Scientist: The starting design is a 79-residue minibinder against an AsnC/Lrp ligand binding domain-containing transcription regulator from unclassified Candidatus Omnitrophota.

Target: MPKAFIMIDVEPGRESGVEEAVRKIAGVKMVYQVTGEHDLIAFIDAEPYEEFANILSSIRRLPGVRDTDSNLVL

Starting binder: DAALRRLMLRMFQRYLRHHGIDPERKRGSIIKLSSEILIAPFIYALEQGDEEILAIVEGARDNRLSAGQIRRILAILRQ

Structure prediction before any mutation:
């Protein structure tokens, strides 16, 4: 069950490469390319909480990622 | 599962608002939705085995849903 979702903005033309890289990160359950405000949406189910922070950092460091916006399940 | 439902409800409502969609005020309308709007109900249906939402989302041609279908998804997520 996902514990959070992360909206990801990507440099034009890098969506598929970033999607593939994000999907390979442990704790990422699902990744979708979307139309609309954002380029990708990732769903995270990571435990312990420290791993969620590491996942977010890993995503933000990927070549082609411009920004992220996360929402945790409380 | 209430936590998942609340997360998916918040995401669905957020994207409906961002796109200026108010299903309570558009009776009878067919609405073309961007795929980011449909992800939350789709994920909910898959994780919970909700065949009604799954049928609505998968049965939509070119992401076109009626306001009534959008309201039905909202009603299920609010349970």
């Amino acid at each position: 069950m996902p514990k959070a979702f992360i909206m990801i903005d990507v440099e034009p033309g890098r969506e598929s490469g970033v999607e593939e890289a994000v999907r390979k990160i442990a704790g990422v359950k699902m990744v979708y390319q979307v139309t609309g405000e954002h380029d990708l949406i990732a769903f995270i189910d990571a435990e312990p909480y420290e791993e969620f922070a590491n996942i977010l950092s890993s995503i933000r460091r990927l070549p082609g990622v411009r920004d992220t916006d996360s929402n945790l399940v409380l | 599962d209430a936590a998942l439902r609340r997360l998916m409800l918040r995401m669905f409502q957020r994207y409906l608002r961002h796109h200026g969609i108010d299903p309570e005020r558009k009776r009878g309308s067919i609405i073309k939705l961007s795929s980011e709007i449909l992800i939350a109900p789709f994920i909910y249906a898959l994780e919970q085995g909700d065949e009604e939402i799954l049928a609505i989302v998968e049965g939509a041609r070119d992401n076109r849903l009626s306001a009534g279908q959008i309201r039905r998804i909202l009603a299920i997520l609010r349970q």

How does it sit?

Colleague: All the structures and binding effects here are computed predictions, not measurements. Two binder helices lie across the target's strands. From the first, Leu7, Met8 and Met11 cover a hydrophobic patch that includes target Phe5 and Phe43. From the second, Ile39 and Ile43 meet target Tyr32 and Phe43, while binder Ser35 and Glu36 hydrogen-bond to the target loop running from Thr35 to His38.

Scientist: What does Leu7Val/Met11Arg/Tyr15Leu/Ser34His do to the binder?

Colleague: It is predicted to bind far worse. No reliable pose emerges, so only the old contacts offer clues. Met11 lies against target Phe5, Ile41 and Phe43, where arginine would probably bury a charge, and the smaller Val7 may cover less of the patch.

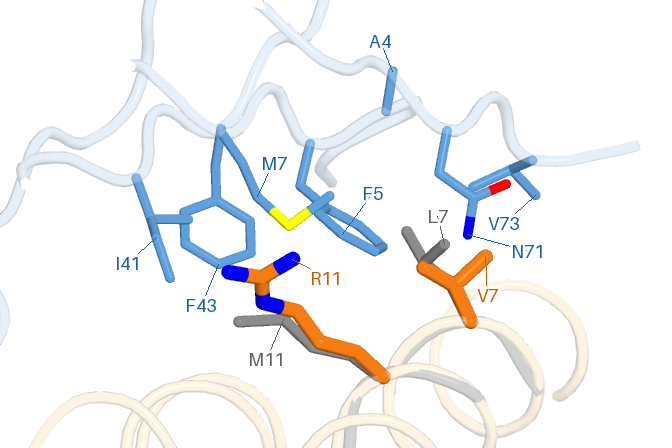
Met11Arg and Leu7Val are overlaid on the earlier pose near target Phe5, Ile41 and Phe43, with old side chains gray, new ones orange and target residues blue. Throughout, dashed lines are the polar contacts of just the one model drawn; the text goes by what most predictions agree on, which may be fewer bonds.

Scientist: And Met11Tyr/Arg14Lys/His18Asn/Glu36Leu?

Colleague: This variant underperforms in silico, and its placement is uncertain. Leucine cannot reproduce Glu36's side-chain hydrogen bonds to the backbone of target Glu37 and His38, and Tyr11 may crowd the hydrophobic patch.

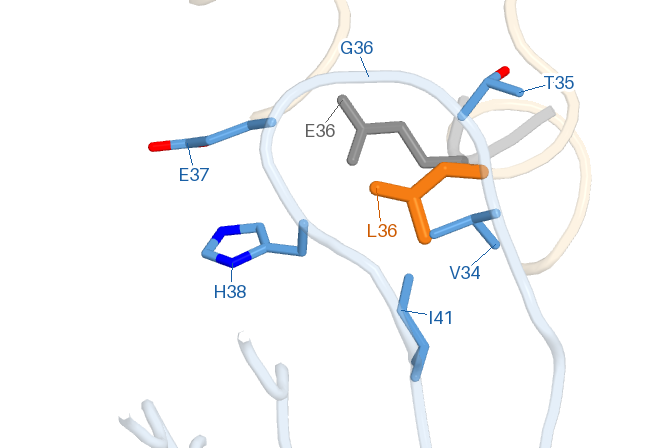
Glu36Leu is overlaid on the earlier pose beside target Glu37 and His38.

Scientist: What about Leu4Phe/Leu7Ala/Glu36Asp?

Colleague: The modelled interaction gets much weaker, with no dependable structure. Alanine would likely give up much of Leu7's contact with target Ala4, Phe5 and Val73. Aspartate keeps Glu36's charge but may be too short to reach the target backbone.

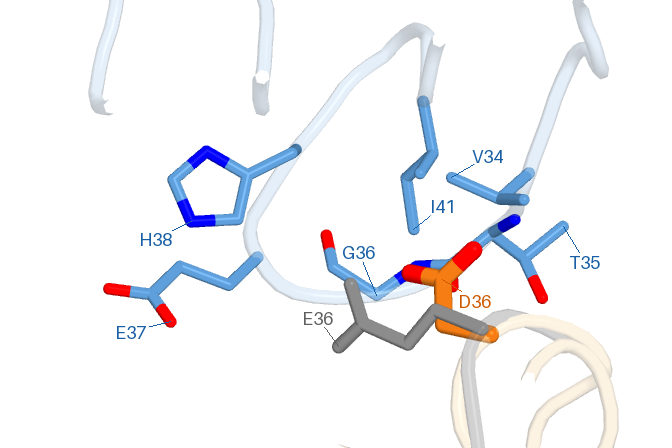
Glu36Asp is overlaid on the earlier pose along target Val34 to His38.

Scientist: How does Met8Glu/Arg14Tyr/Glu36Lys fare?

Colleague: It is predicted to bind far more weakly. The geometry is unresolved, but Glu8 would put a charge where methionine touches target Phe43, and tyrosine cannot keep Arg14's salt bridge to target Asp69.

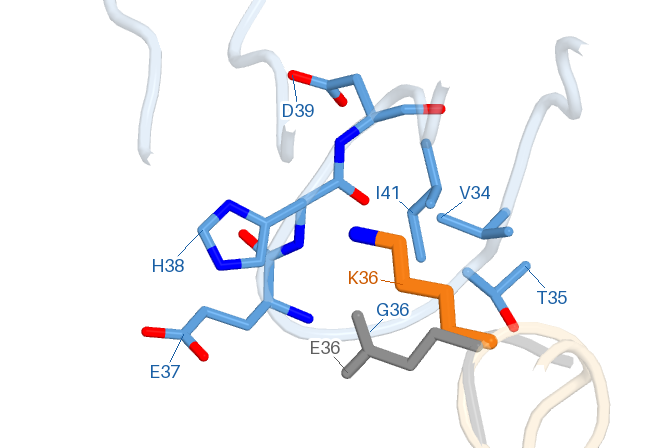
Glu36Lys is overlaid on the earlier pose near target Glu37, His38 and Asp39.

Scientist: And Met11Trp/His18Asn?

Colleague: The pair is predicted to be harmful and leaves the pose in doubt. Rigid tryptophan may fit against target Phe5 and Phe43 less readily than flexible methionine, while asparagine may lose His18's contact with target Glu37.

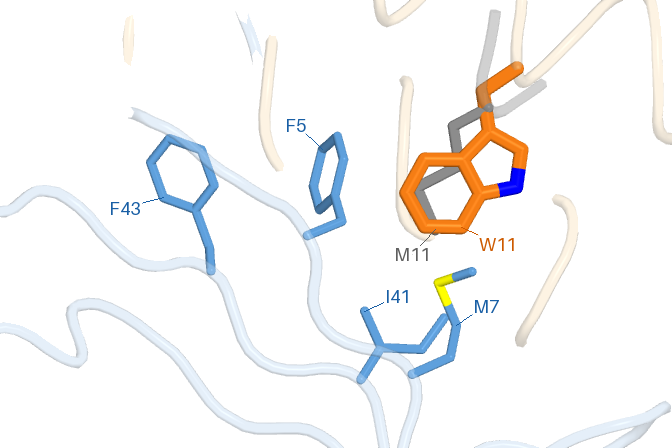
Met11Trp is shown with target Phe5, Met7, Ile41 and Phe43.

Scientist: What happens with Asp1Pro/Ser35Asp/Glu36Lys?

Colleague: It underperforms badly in silico, without a trustworthy pose. Asp1 only grazes target Met1, so suspicion falls on the other mutations, which replace side chains that hydrogen-bond to the target loop.

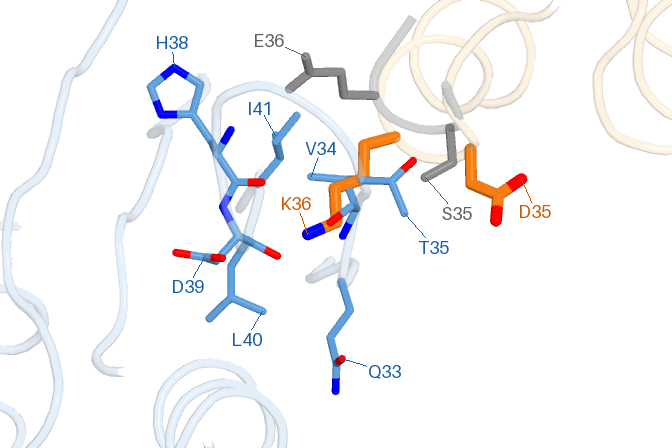
Glu36Lys and Ser35Asp are overlaid on the earlier pose near target Thr35 and His38.

Scientist: And Ala3Leu/Ser34Thr/Glu36Tyr/Ile43Leu?

Colleague: Predicted binding is far worse, and the starting design remains the incumbent, the best so far. There is no clear pose to inspect. Tyr36 may be too bulky for the target loop, and Leu43 could alter the fit against target Met30, Tyr32 and Phe43.

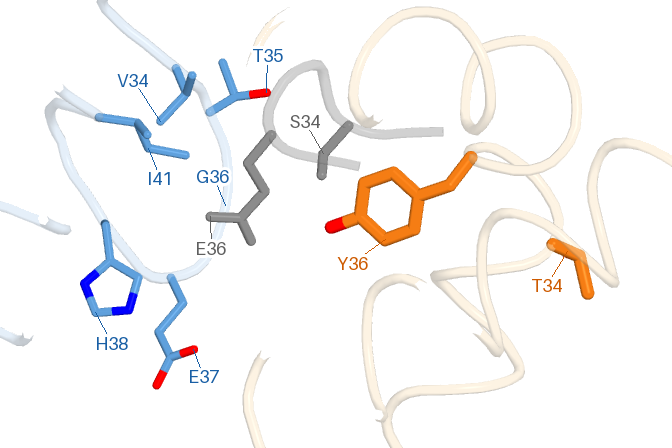
Glu36Tyr and Ser34Thr are overlaid on the earlier pose along target Val34 to His38.

Scientist: What about Met8Val/Tyr15His/Glu36Val?

Colleague: The modelled interaction gets stronger, and this becomes the incumbent. The binder shifts, with Val8 meeting target Phe5 where methionine met Phe43. His15 only brushes target Met7 and Glu37. Val36 gives up glutamate's side-chain hydrogen bonds but keeps the backbone bond to target Thr35.

Elsewhere, binder Asp1 gains a salt bridge to target Lys3 and binder Leu4 reaches target Phe5, while Arg14 loses its bridge to target Asp69. Better packing around Phe5 may outweigh the losses, though no single mutation can take the credit.

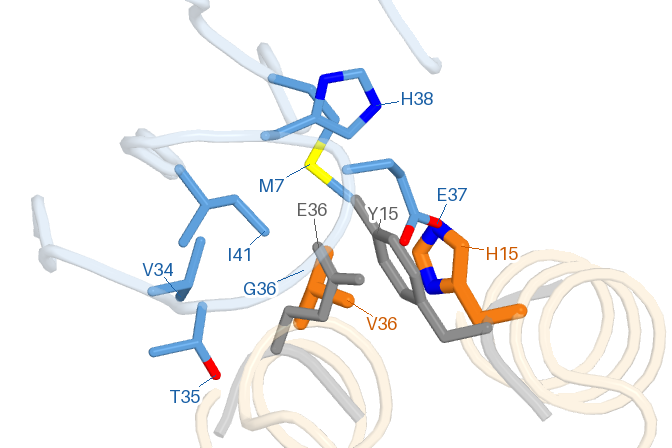
Glu36Val and Tyr15His are shown with target Met7, Thr35 and Glu37.

Scientist: From there, what does His18Phe/Ser35Ala do?

Colleague: It is predicted to be very harmful, and the binder cannot be placed reliably. Alanine lacks the hydroxyl through which Ser35 bonds to target Thr35, a plausible cost. Phe18 would also set a nonpolar ring beside target Glu37.

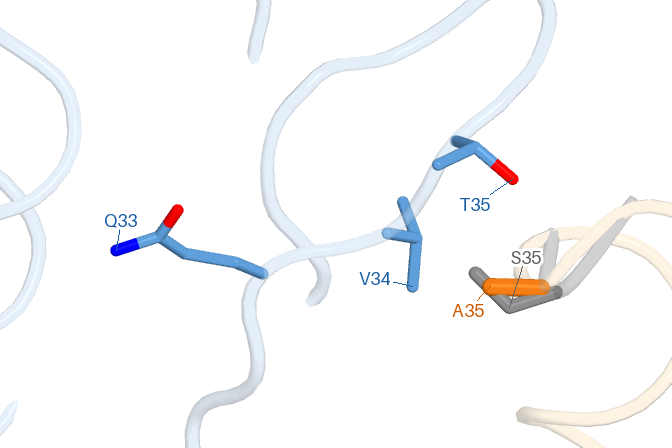
Ser35Ala is overlaid on the earlier pose beside target Gln33, Val34 and Thr35.

Scientist: And Val8Met/Val36Glu?

Colleague: That variant is predicted to bind much more weakly, with no settled pose. It is simply the starting design plus His15, suggesting that the incumbent's gain needs at least one of these valines. Methionine may be too long for Val8's place against target Phe5.

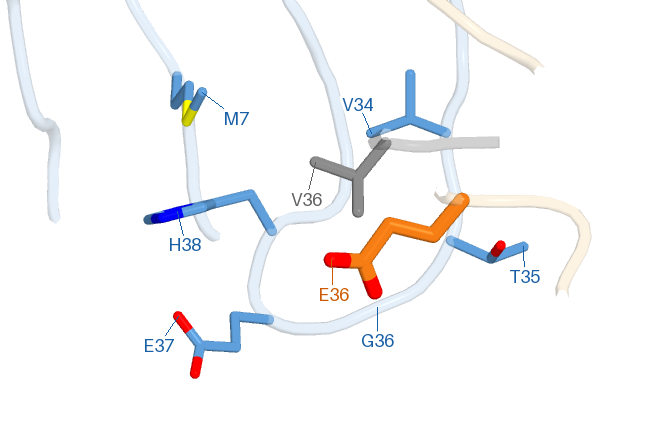
Val36Glu is shown with target Met7 and Val34 to His38.

Scientist: How about Leu7Thr/His18Arg/Val36Glu/Ala40Phe?

Colleague: It outperforms the incumbent in silico and replaces it. Arg18 turns a packing contact with target Glu37 into a salt bridge, and Glu36 bonds to that residue's backbone again. Phe40 keeps alanine's contact with target Phe5 and extends to Ile41. Thr7 holds target Phe5 and Val73 but loses Asn71.

Binder Glu47 also gains a bridge to target Lys3, binder Met11 trades target Phe5 for Met7, and binder His19 lets go of target Glu37. Better charge pairing may contribute. Since Val36Glu appears in both a loss and a gain, its companions seem to matter.

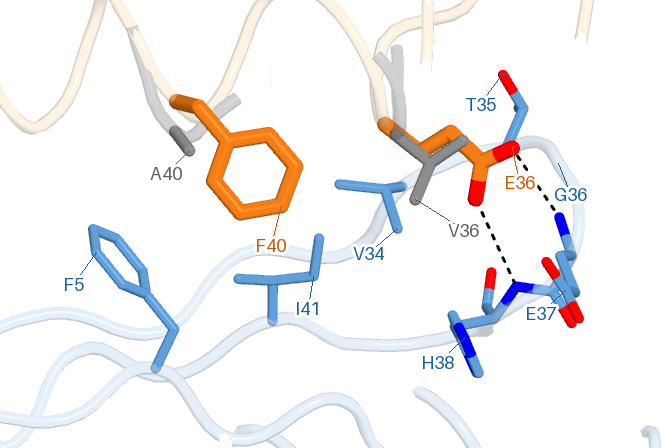
Val36Glu and Ala40Phe are shown with target Phe5, Thr35, Glu37 and Ile41.

Scientist: What does Thr7Trp/Arg18Leu/Ser35Gln/Glu36Asp do?

Colleague: The modelled interaction gets far weaker, and no convincing arrangement appears. Leucine cannot maintain Arg18's bridge to target Glu37. Lengthening Ser35 while shortening Glu36 probably misaligns their hydrogen bonds to the target loop.

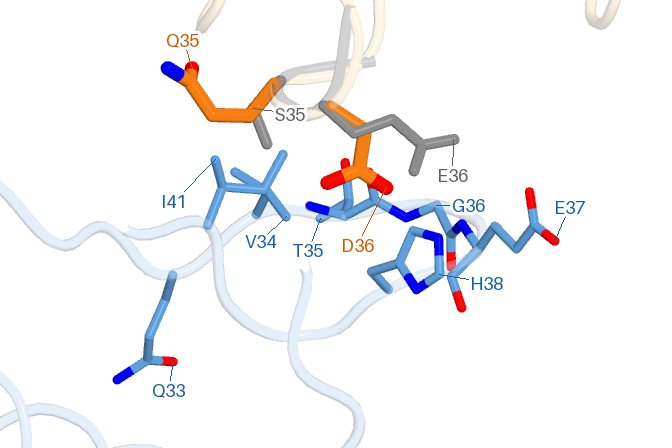
Glu36Asp and Ser35Gln are overlaid on the earlier pose near target Thr35 and Glu37.

Scientist: And Asp1Ala/Met11Trp/Glu36Asp/Leu46Tyr?

Colleague: It is predicted to bind much worse, with its position unresolved. Ala1 removes the charge paired with target Lys3, and Asp36 shortens the reach to the loop. Large rings also replace Met11, against target Met7 and Asn71, and Leu46, against target Met30. Any of these could contribute.

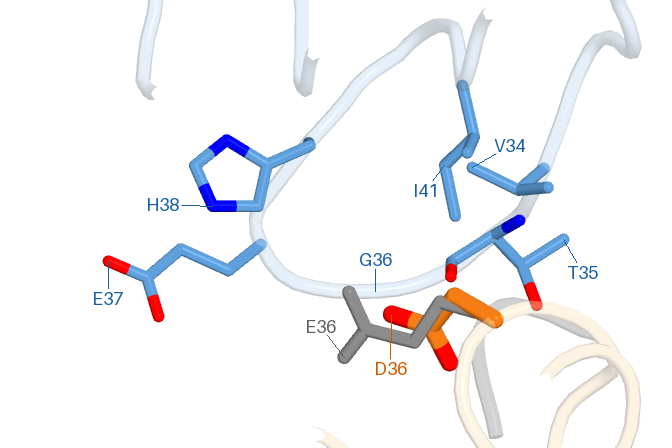
Glu36Asp is shown with target Val34 to His38 and Ile41.

Scientist: What about Arg10Lys/Ser35Thr/Ile39Val/Phe42Met?

Colleague: It underperforms by a wide margin in silico and has no firm pose. Threonine keeps Ser35's hydroxyl, but its extra methyl may crowd the loop. Valine trims Ile39 where it meets target Tyr32, Val34 and Ile41. Even conservative mutations may add up to a poor fit.

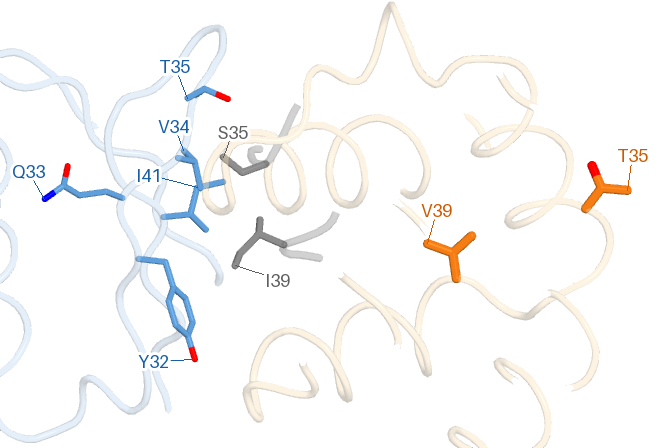
Ser35Thr and Ile39Val are overlaid on the earlier pose near target Tyr32, Val34 and Thr35.

Scientist: And Val8Met/Phe42Lys/Gly68Ala?

Colleague: Predicted binding is far weaker. Met8 still touches target Phe5, but binder Leu4 loses that ring, and binder Met11 and Glu36 lose packing against target Met7 and Thr35, respectively. Lys42 only skims target Tyr32, where phenylalanine rested, and binder position 68 makes no lasting contact either way. The longer methionine may be displacing its neighbours.

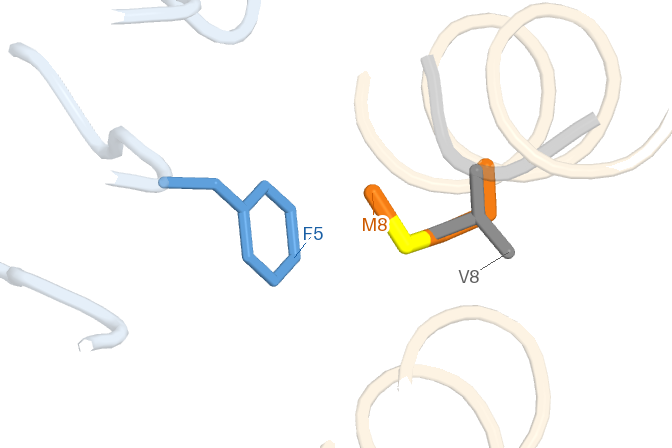
Val8Met is shown beside target Phe5.

Scientist: How does Asp1Gly/Met11Ala/Phe42Val/Glu47Gln compare?

Colleague: The set is predicted to be strongly harmful. Although its pose is unreliable, it removes the charges behind Asp1's bridge to target Lys3 and Glu47's bridges to target Lys3 and Lys29. The smaller Ala11 and Val42 probably sacrifice packing too.

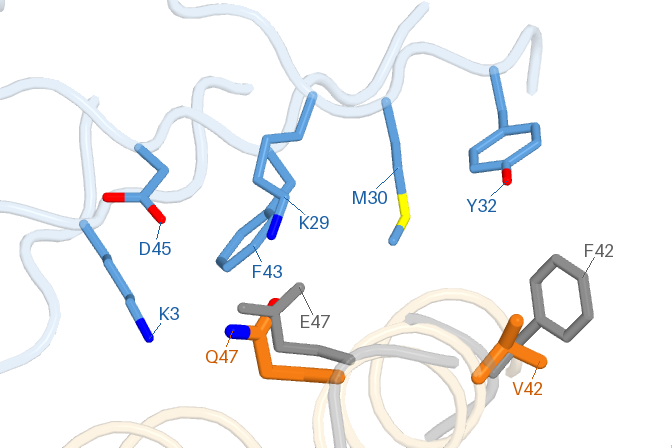
Glu47Gln and Phe42Val are overlaid on the earlier pose near target Lys3, Lys29 and Tyr32.

Scientist: And Leu4Lys/Ser35Val/Phe40Ile/Glu47His?

Colleague: The modelled interaction weakens greatly, leaving no credible pose. Lysine would bring charge to Leu4's place among target Phe5, Phe43 and Val73. The binder also loses Ser35's hydroxyl and Glu47's negative charge, so there are several plausible causes.

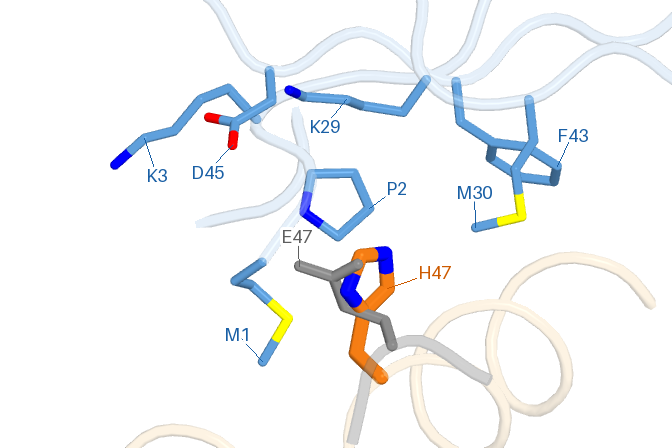
Glu47His is shown with target Lys3, Lys29, Phe43 and Asp45.

Scientist: What about Phe40Leu/Phe42Lys?

Colleague: This variant is predicted to bind more tightly and becomes the incumbent. Leu40 keeps target Phe5 but releases Ile41, and binder Met11 regains target Phe5, perhaps because leucine leaves it room. Lys42 retains little of phenylalanine's contact with target Tyr32, so the contacts only partly explain the gain. Its presence here does make Val8Met the likelier culprit in Val8Met/Phe42Lys/Gly68Ala.

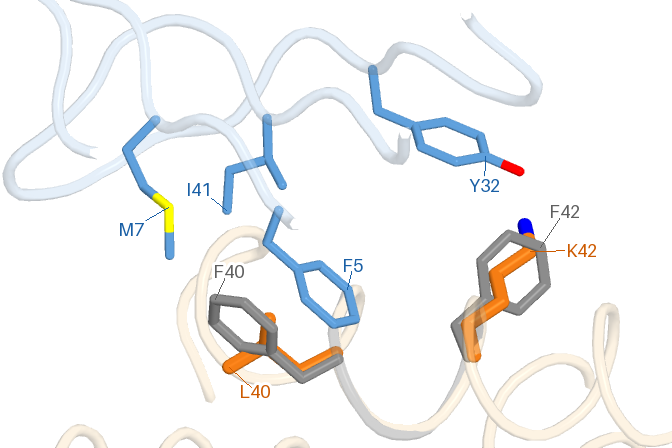
Phe40Leu and Phe42Lys are shown with target Phe5, Met7, Tyr32 and Ile41.

Scientist: And Asp1Phe/Met11Asn?

Colleague: It is predicted to bind far worse, with no well-defined placement. Phenylalanine cannot form Asp1's bridge to target Lys3, and short, polar asparagine probably cannot replace Met11 across target Phe5, Met7 and Asn71.

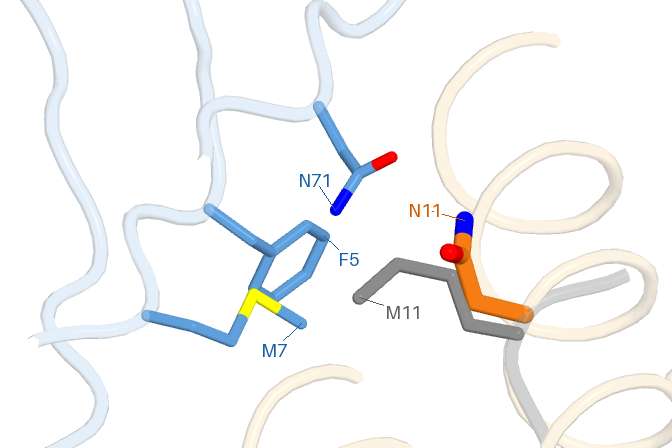
Met11Asn is shown with target Phe5, Met7 and Asn71.

Scientist: Which design comes out best overall?

Colleague: The incumbent from Phe40Leu/Phe42Lys, which is predicted to bind far better than the start. Altogether it carries Leu7Thr/Met8Val/Tyr15His/His18Arg/Ala40Leu/Phe42Lys.

Final binder: DAALRRTVLRMFQRHLRRHGIDPERKRGSIIKLSSEILILPKIYALEQGDEEILAIVEGARDNRLSAGQIRRILAILRQ

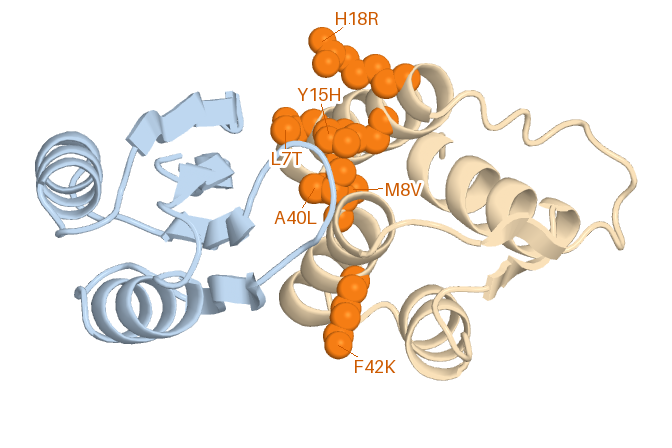
The final complex shows the target in pale blue and the binder in pale orange, with side chains that differ from the start as orange spheres.

Scientist: So what does this target want from a binder?

Colleague: The predictions favor close, mostly hydrophobic packing around target Phe5, supplied by binder Leu4, Thr7, a compact Val8, a flexible Met11, Leu40 and Ile43. Binder Ile39 and Leu46 extend that cover to target Tyr32 and Met30. At the target's Thr35 loop, they favor a small hydroxyl at binder position 35 and a backbone hydrogen bond from position 36, where glutamate or valine can serve depending on context. Around the edge they favor opposite charges: binder Asp1 and Glu47 facing target lysines, and binder Arg18 facing target Glu37.

They disfavor variants that put charge into the hydrophobic patch, replace Met11 or Ser35, restore Met8, shorten Glu36 to aspartate or remove those edge charges. Because every variant combines mutations, each of these preferences remains an inference.